The target was a thioesterase domain-containing protein from Sphingomonadaceae, possibly just one domain of it.

Target sequence: MSDAASLATIMEVNAASGFNGFAGFEVLHAADGRAEIGVKARPELLQYAGLLHAGALGALIDVSCGFAAATLAGRIVVVQYSVRCYRPASGERFIARAHVVKAGRRQLFVEAEIFALNEGGEVLVAGGDAVLMPH

The site lay across several strands and their adjoining loops. Target V101 and F109 formed a hydrophobic patch, with K102 and R105 to one side, Y86 and L124 to the other, and charged R84, E111, E113 and D129 between. An 81-residue minibinder met this surface mainly through its first two helices.

Starting binder sequence: MSWEEYVYRLMERVANVQPSTATAEEFLERIKEQRINDARVLVLLDAEERGEELSKEELEKKIEEVKAYIRKVKKEVLAKR

Backbone model:
């Protein structure tokens, strides 16, 4: 029986993840079925043409949706997620914003969007969604 | 958020992004099956919220409604461009 995760718990989980630490993911917000994850564009995360790697976009969808779901359902596992690449992911920083669209006893459906941050503001570069199960 | 709201909002957003090598119509068509599957999950979650469990027949009927709605929304969001 898992309790809804607090921001503090989510920050601890993020810090304990070797991959999240490698990628430099920052938990900017996590409460009430929502989560926001930030990351700086680093060479290790870029694809050959200098855009954020689609794998990194996928990781942002996976992590942000998981944390959003955890704020309502506690421990969860991701069953599937999708990534839609809308625009070239060019920017100095990226923010993934996830929100639980609907939650049930056996699964949650969560949506996330990824924005590139540049001098002129935010540009939507990718989106995705995930199905998660309480664990 | 209802499955109708989710479908509409997502397809509208997709229609407003323009990959350099594809039109909005082509992109919407390529993701159509995924949207039907997403709606299926949301339809089941909506039923659970109401305390209901859909039979196979009821679910299939609802999925046909989803398909019809997706076609309608595709036309609407493309016409707004």
């Amino acid at each position: 029986m898992s309790d809804a995760a607090s921001l503090a718990t989510i920050m601890e989980v993020n810090a304990a993840s070797g991959f999240n630490g490698f990628a430099g993911f920052e938990v900017l917000h996590a409460a009430d079925g929502r989560a926001e994850i930030g990351v700086k564009a680093r060479p290790e995360l870029l694809q050959y043409a200098g855009l954020l790697h689609a794998g990194a976009l996928g990781a942002l969808i996976d992590v942000s949706c998981g944390f959003a779901a955890a704020t309502l359902a506690g421990r969860i596992v991701v069953v599937q997620y999708s990534v839609r690449c809308y625009r070239p992911a060019s920017g100095e920083r990226f923010i993934a914003r996830a929100h639980v669209v609907k939650a049930g006893r056996r699964q949650l459906f969560v949506e996330a969007e990824i924005f590139a941050l540049n001098e002129g503001g935010e540009v939507l570069v990718a989106g995705g969604d995930a199905v998660l199960m309480p664990h | 958020m209802s499955w109708e709201e989710y479908v509409y909002r997502l397809m509208e957003r997709v229609a407003n992004v323009q990959p350099s090598t594809a039109t909005a119509e082509e992109f919407l068509e390529r993701i159509k099956e995924q949207r039907i599957n997403d709606a299926r999950v949301l339809v089941l979650l909506d039923a659970e919220e109401r305390g209901e469990e859909l039979s196979k027949e009821e679910l299939e009927k609802k999925i046909e409604e989803v398909k019809a709605y997706i076609r309608k929304v595709k036309k609407e969001v493309l016409a707004k461009r």

All structures and binding outcomes here were computed predictions, not laboratory measurements.

## Design 1: V14E and L45A

Binder V14, in helix 1, rested on target Y86, and L45, in helix 2, lay against target K102 and Q107. The variant's predicted grip was looser than the starting design's. It had no reliable pose, but a charge beside an aromatic ring and a shortened leucine could each have cost hydrophobic contact. The start remained the running best.

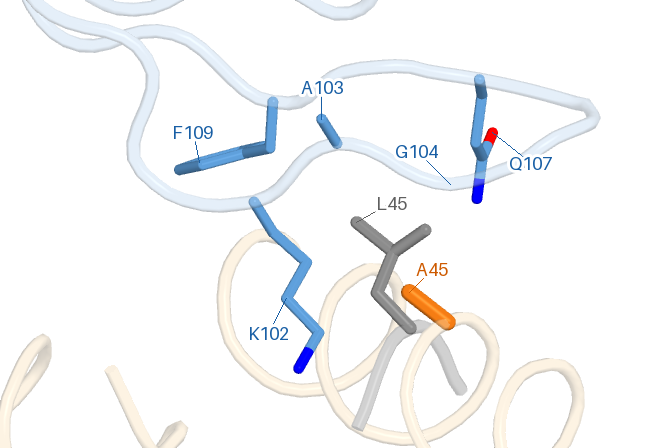
L45A near target K102, Q107 and F109, with the old side chain gray, the new one orange and target residues blue. In every panel, a dashed line is a polar contact in that particular model; the text goes by what most predictions agree on, which may be fewer bonds.

## Design 2: L42F and D46H

In helix 2, L42 covered target V101 and F109, and D46 formed a salt bridge with target K102. The modelled grip loosened, and the binder could not be placed with confidence. Phenylalanine may have crowded the patch, while histidine lacked the negative charge that suited the lysine.

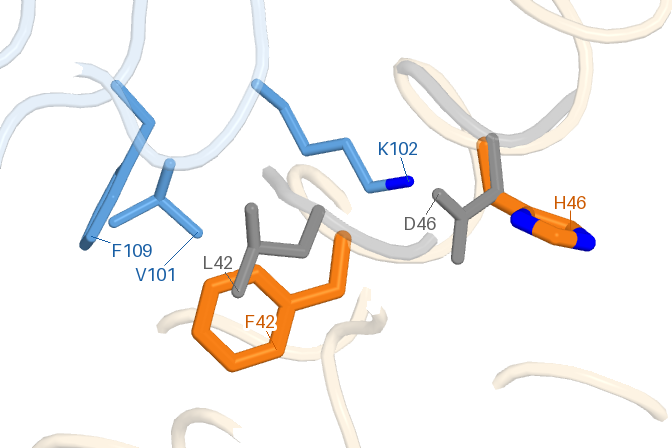
L42F and D46H beside target V101, K102 and F109.

## Design 3: P19D and E49Y

P19, in a binder loop, had no consistent contact, while E49 made a second salt bridge to target K102. With these edits, binding was predicted to be far poorer. No dependable pose emerged; losing the charge pair or the proline's restraint on the loop might have been responsible.

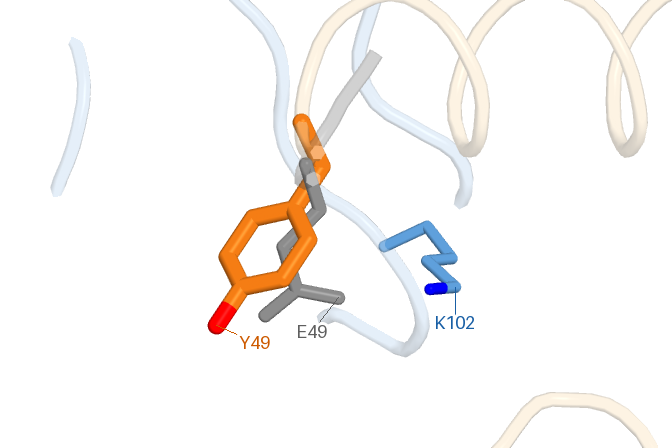
E49Y beside target K102.

## Design 4: R35Y and L42I

R35, in helix 2, paired with target D129 but also sat near the like-charged target R84. L42 lay on the hydrophobic patch. The variant's computed grip was far looser than before, and its placement was uncertain. Tyrosine's ring may have fitted poorly, or isoleucine's branching near the backbone may have spoiled the packing.

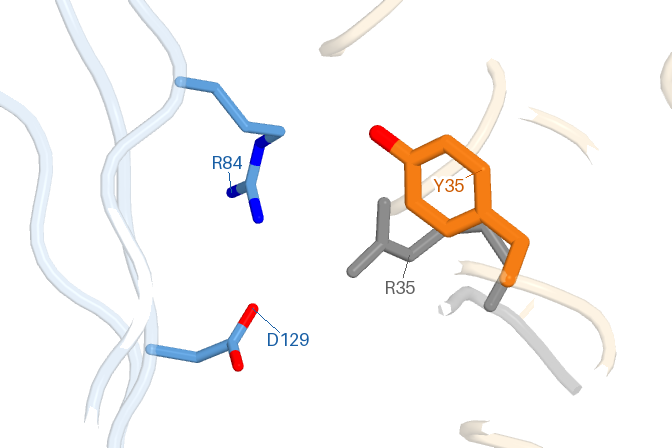
R35Y near target R84 and D129, with the variant laid onto the earlier design's pose.

## Design 5: T23S and L44A

Neither T23, in a loop, nor L44, in helix 2, touched the target consistently. The predicted grip tightened, and this became the running best, with both edits carried forward.

The new residues also stayed off the interface. Elsewhere, binder Y6 and Q34 gained hydrogen bonds to target E111 and R84, respectively, while binder M1, R9 and L10 lost contacts. The binder may have settled differently, but the contacts did not explain the improvement.

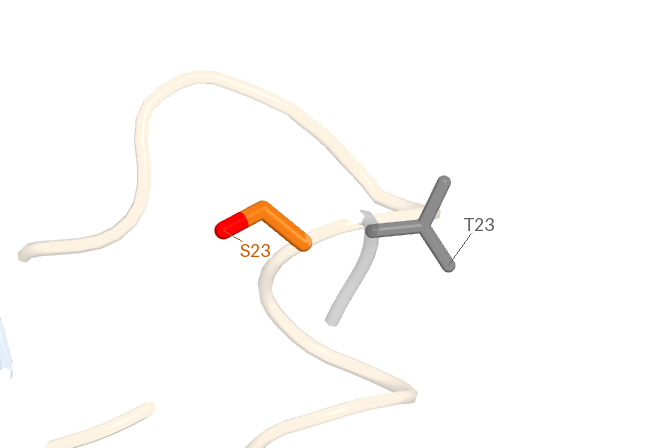
T23S, with no target residue close enough to be drawn.

## Design 6: V14L and R35K

V14 sat on target Y86, and R35 lay between target D129 and R84. Binding was expected to be poorer than for the running best. Both replacements kept those contacts, including the unfavorable approach to R84. However, binder V17 left target R87 and L124, and Q18 lost its hydrogen bond to the target Y86 backbone. The larger leucine may have nudged that end of helix 1.

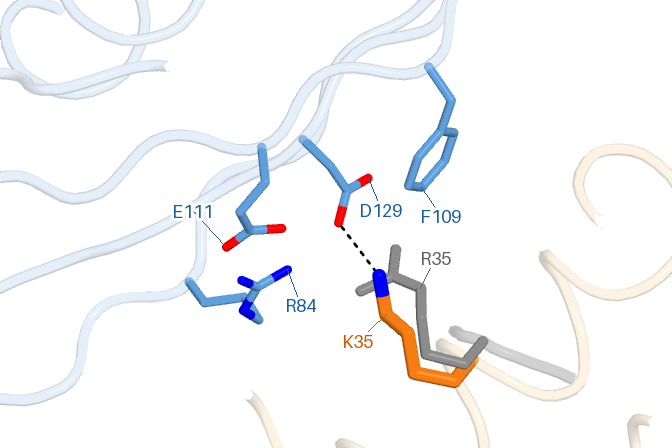
R35K among target R84, F109, E111 and D129.

## Design 7: L42Y and E48N

L42 now rested on target F109. Farther along helix 2, E48 lay against target G104 and R105 and hydrogen-bonded to the R105 backbone. The variant's modelled grip was much looser, with no trustworthy pose. Tyrosine may have been too bulky for the patch, and asparagine too short to reach the loop.

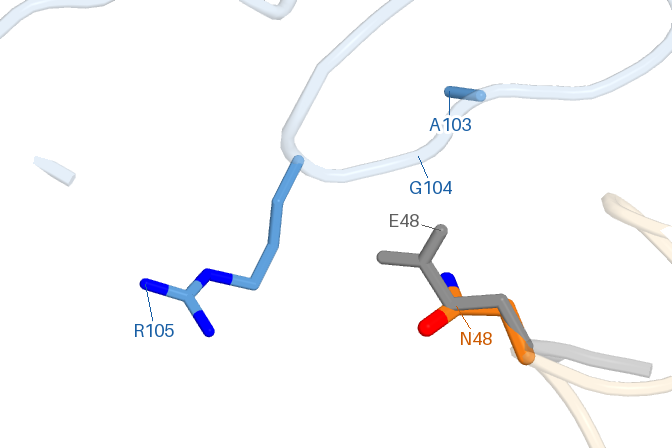
E48N near target A103, G104 and R105, with the variant laid onto the earlier design's pose.

## Design 8: Y6K and Q18Y

Y6, in helix 1, spanned target V101, F109 and E111, hydrogen-bonding to the last. Loop residue Q18 bonded to the target Y86 backbone. The computed grip loosened sharply, leaving the pose unresolved. Lysine could in principle have paired with E111, but probably made a poor substitute for a broad ring over hydrophobic residues. Q18Y may also have contributed.

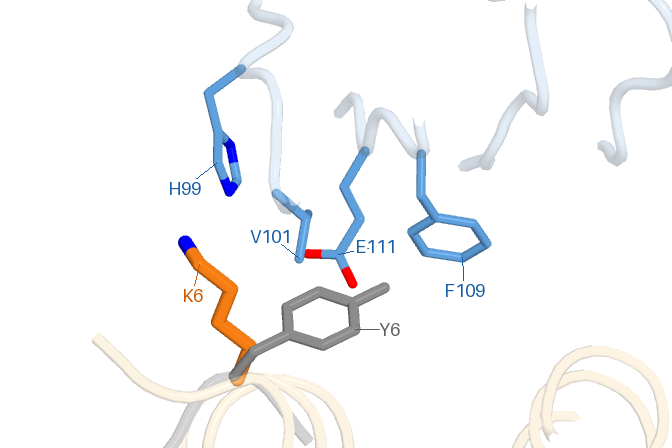
Y6K facing target H99, V101, F109 and E111.

## Design 9: L10F and L42F

L10, in helix 1, only grazed target R84, Y86 and E111, while L42 contacted target F109. Predicted binding was far poorer, and no convincing complex formed. Two added rings may have held the helices off the strands.

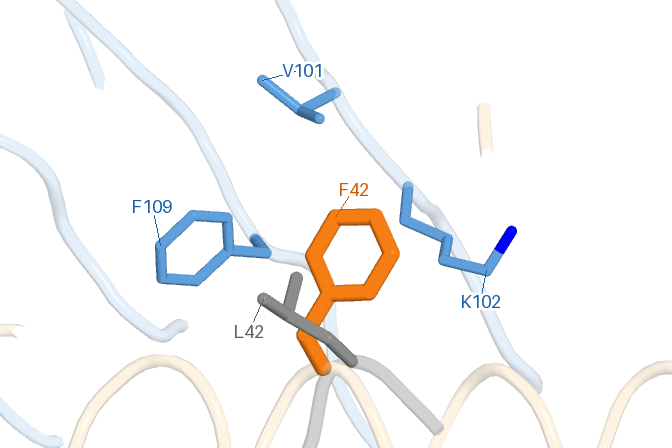
L42F beside target V101, K102 and F109.

## Design 10: Y6V and D46A

Y6 covered the hydrophobic patch and bonded to target E111, and D46 paired with target K102. The variant's predicted grip was far looser than the running best's. Its pose was unreliable, but valine could supply neither the ring's reach nor its hydroxyl, and alanine could not form a salt bridge. Either loss might have mattered.

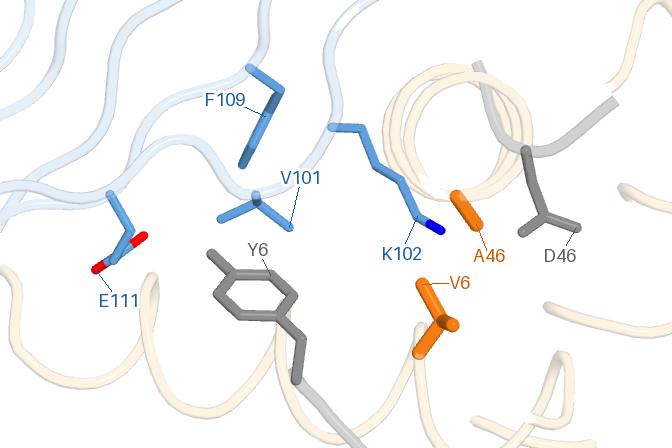
Y6V and D46A near target V101, K102, F109 and E111, with the variant laid onto the earlier design's pose.

## Design 11: P19Y and E48D

P19 brushed target R87, and E48 held the target's G104–R105 loop. The modelled grip loosened. Binder Y19 found target Y86, but D48 scarcely reached R105, and binder Q18 and Q34 lost their earlier hydrogen bonds despite some new contacts nearby. Since aspartate kept the charge, the lost backbone bond at position 48 probably reflected its shorter length.

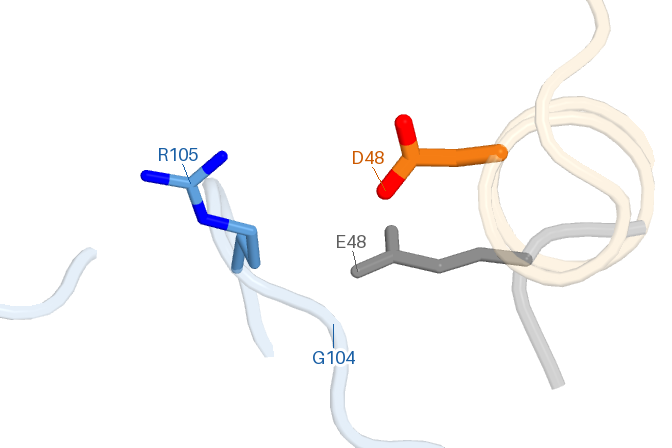
E48D beside target G104 and R105.

## Design 12: V14L and Q34Y

V14 contacted target Y86, and Q34, in helix 2, hydrogen-bonded to target R84. Binding was predicted to be poorer. L14 kept its contact, but Y34 gave up the bond and only skimmed target F109. As in design 6, binder V17 left target L124 and Q18 lost its bond, hinting that leucine at 14 disturbed its neighbors, though design 11 had shown the same losses without it.

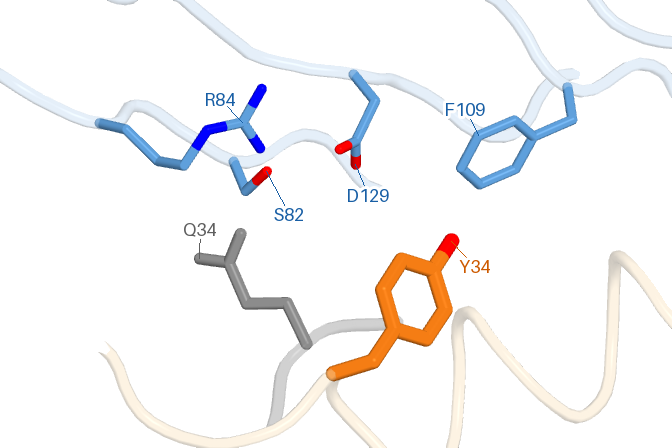
Q34Y among target S82, R84, F109 and D129.

## Design 13: F27D and E48G

F27, in helix 2, lay against target C85 and Y86, while E48 bonded to the target R105 backbone. The variant's computed grip was far looser, and its position was undetermined. Aspartate put a charge where a ring had packed, and glycine removed a side chain and may have destabilized the helix.

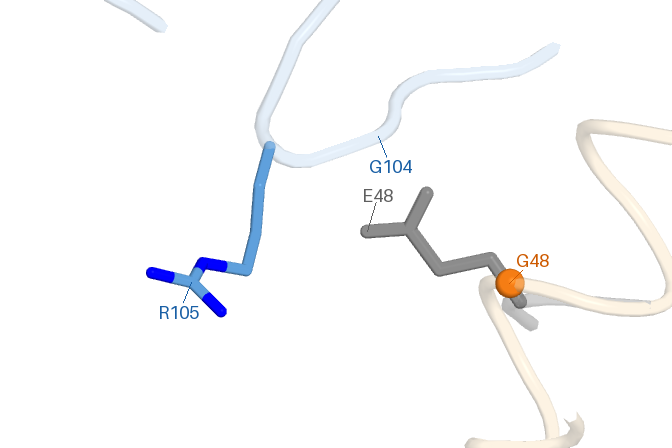
E48G near target G104 and R105, with the variant laid onto the earlier design's pose.

## Design 14: Y6K and V17E

Y6 lay across target V101, F109 and E111, and V17, late in helix 1, touched target R87 and L124. The predicted grip loosened greatly, with no credible placement. Charges at both ends of the helix's binding face probably disrupted its hydrophobic contacts.

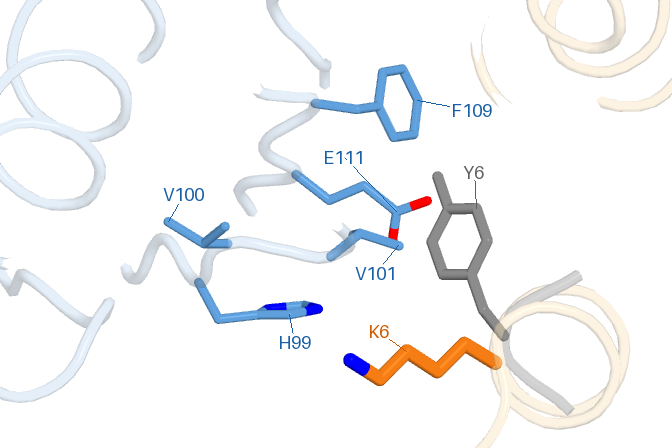
Y6K near target H99, V101, F109 and E111.

## Design 15: L42M and E49V

L42 sat on target F109, and E49 paired with target K102. Binding was expected to be poorer. M42 made no lasting contact, and V49 only brushed target A103 and G104. Binder W3 moved onto target V101, K102 and F109, while binder D38 left F109. That rearrangement apparently did not make up for the lost leucine contact and salt bridge.

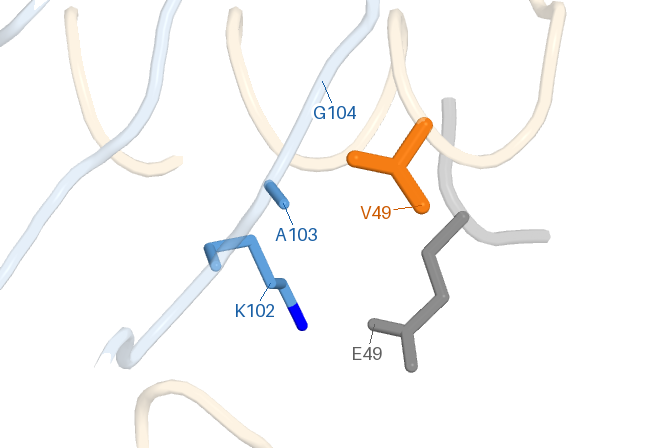
E49V beside target K102, A103 and G104.

## Design 16: V14F and F27L

Both V14 and F27 met target Y86, with F27 also touching target C85. The variant's modelled grip was far looser, and no pose was well supported. Moving the ring from one helix to the other preserved hydrophobicity but probably lost the shape that fitted around Y86.

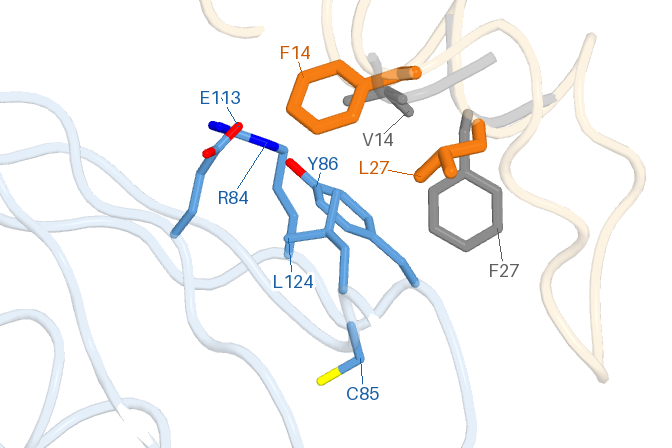
V14F and F27L near target R84, C85, Y86 and L124.

## Design 17: Q18Y and F27Y

Q18 bonded to the target Y86 backbone, and F27 lay against target C85 and Y86. The computed grip loosened. Binder Y18 made only glancing contact, and Y27 kept Y86 but lost C85. Binder M1, R9 and L10 regained contacts, while I31 left target R84. Extra bulk and hydroxyl groups may have fitted poorly here.

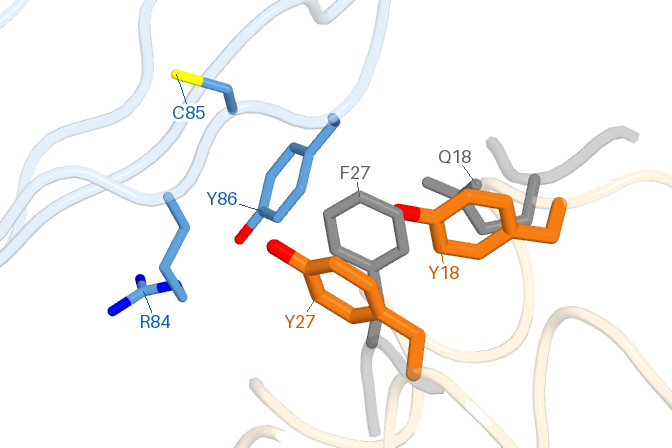
F27Y and Q18Y beside target R84, C85 and Y86.

## Design 18: V17K and E49D

V17 touched target R87 and L124, and E49 paired with target K102. Predicted binding was far poorer, without a reliable pose. The new lysine may have been repelled by R87, and aspartate may have been too short for the salt bridge.

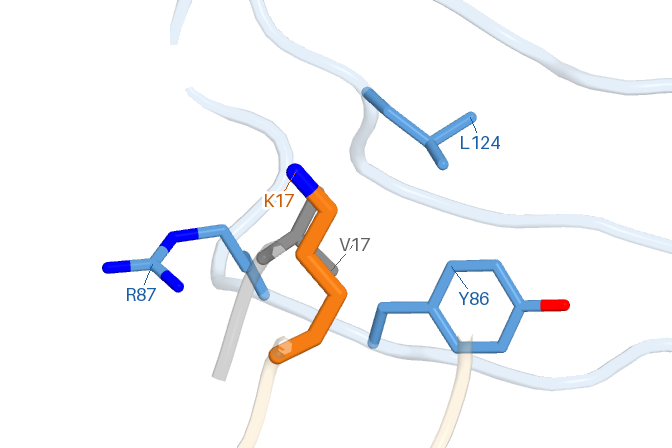
V17K near target Y86, R87 and L124.

## Design 19: E4K and R35I

E4, in helix 1, had no consistent contact, while R35 paired with target D129 close to target R84. The variant's predicted grip was far tighter, and it became the running best.

Neither new residue touched the target steadily. Binder M1 returned to target V101, R9 to E111 and L10 to R84, while Y6 and Q18 lost their earlier hydrogen bonds. Relieving repulsion from R84 may have outweighed losing the salt bridge. Yet tyrosine had also removed that charge, alongside L42I, with no rescue, and E4K's share could not be separated.

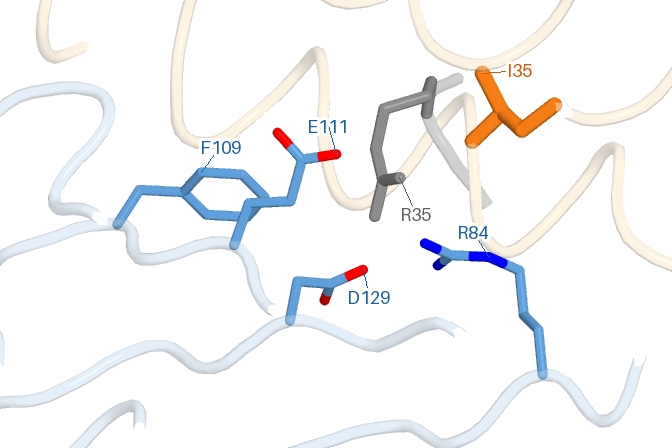
R35I among target R84, F109, E111 and D129.

## What the predictions favor

Design 19 was the best overall, carrying E4K, T23S, R35I and L44A. Its interface was confidently modelled, and its predicted binding was far better than the start's.

Final binder sequence: MSWKEYVYRLMERVANVQPSTASAEEFLERIKEQIINDARVLVALDAEERGEELSKEELEKKIEEVKAYIRKVKKEVLAKR

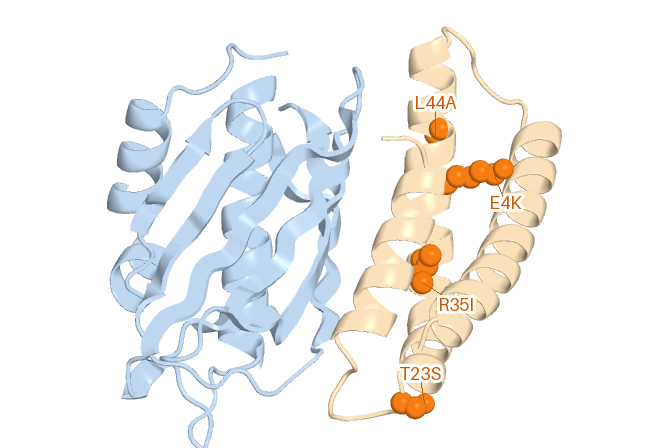
The whole final complex, with the target pale blue, the binder pale orange and side chains that differ from the start as orange spheres.

Because edits came in pairs, these preferences remain inferences. The predictions favored two closely fitted hydrophobic clusters: binder Y6, V41 and L42 over the target's V101–F109 patch, and binder V14, V17 and F27 around target Y86. That meant aromatic rings at 6 and 27, small valines at 14 and 17, and leucine at 42, where every replacement belonged to a design with weaker predicted binding.

Around these clusters, the modelled interface paired binder R9 and R13 with target E111 and E113, and binder D46 and E49 with target K102, next to the L45 contact. Position 48 appeared to need glutamate's reach to the target R105 backbone. Position 35 did best with uncharged isoleucine, suggesting that a salt bridge beside a like charge was dispensable. The predictions argued against putting charge or extra bulk into the hydrophobic clusters, and against shortening or neutralizing the acids facing target K102 and R105.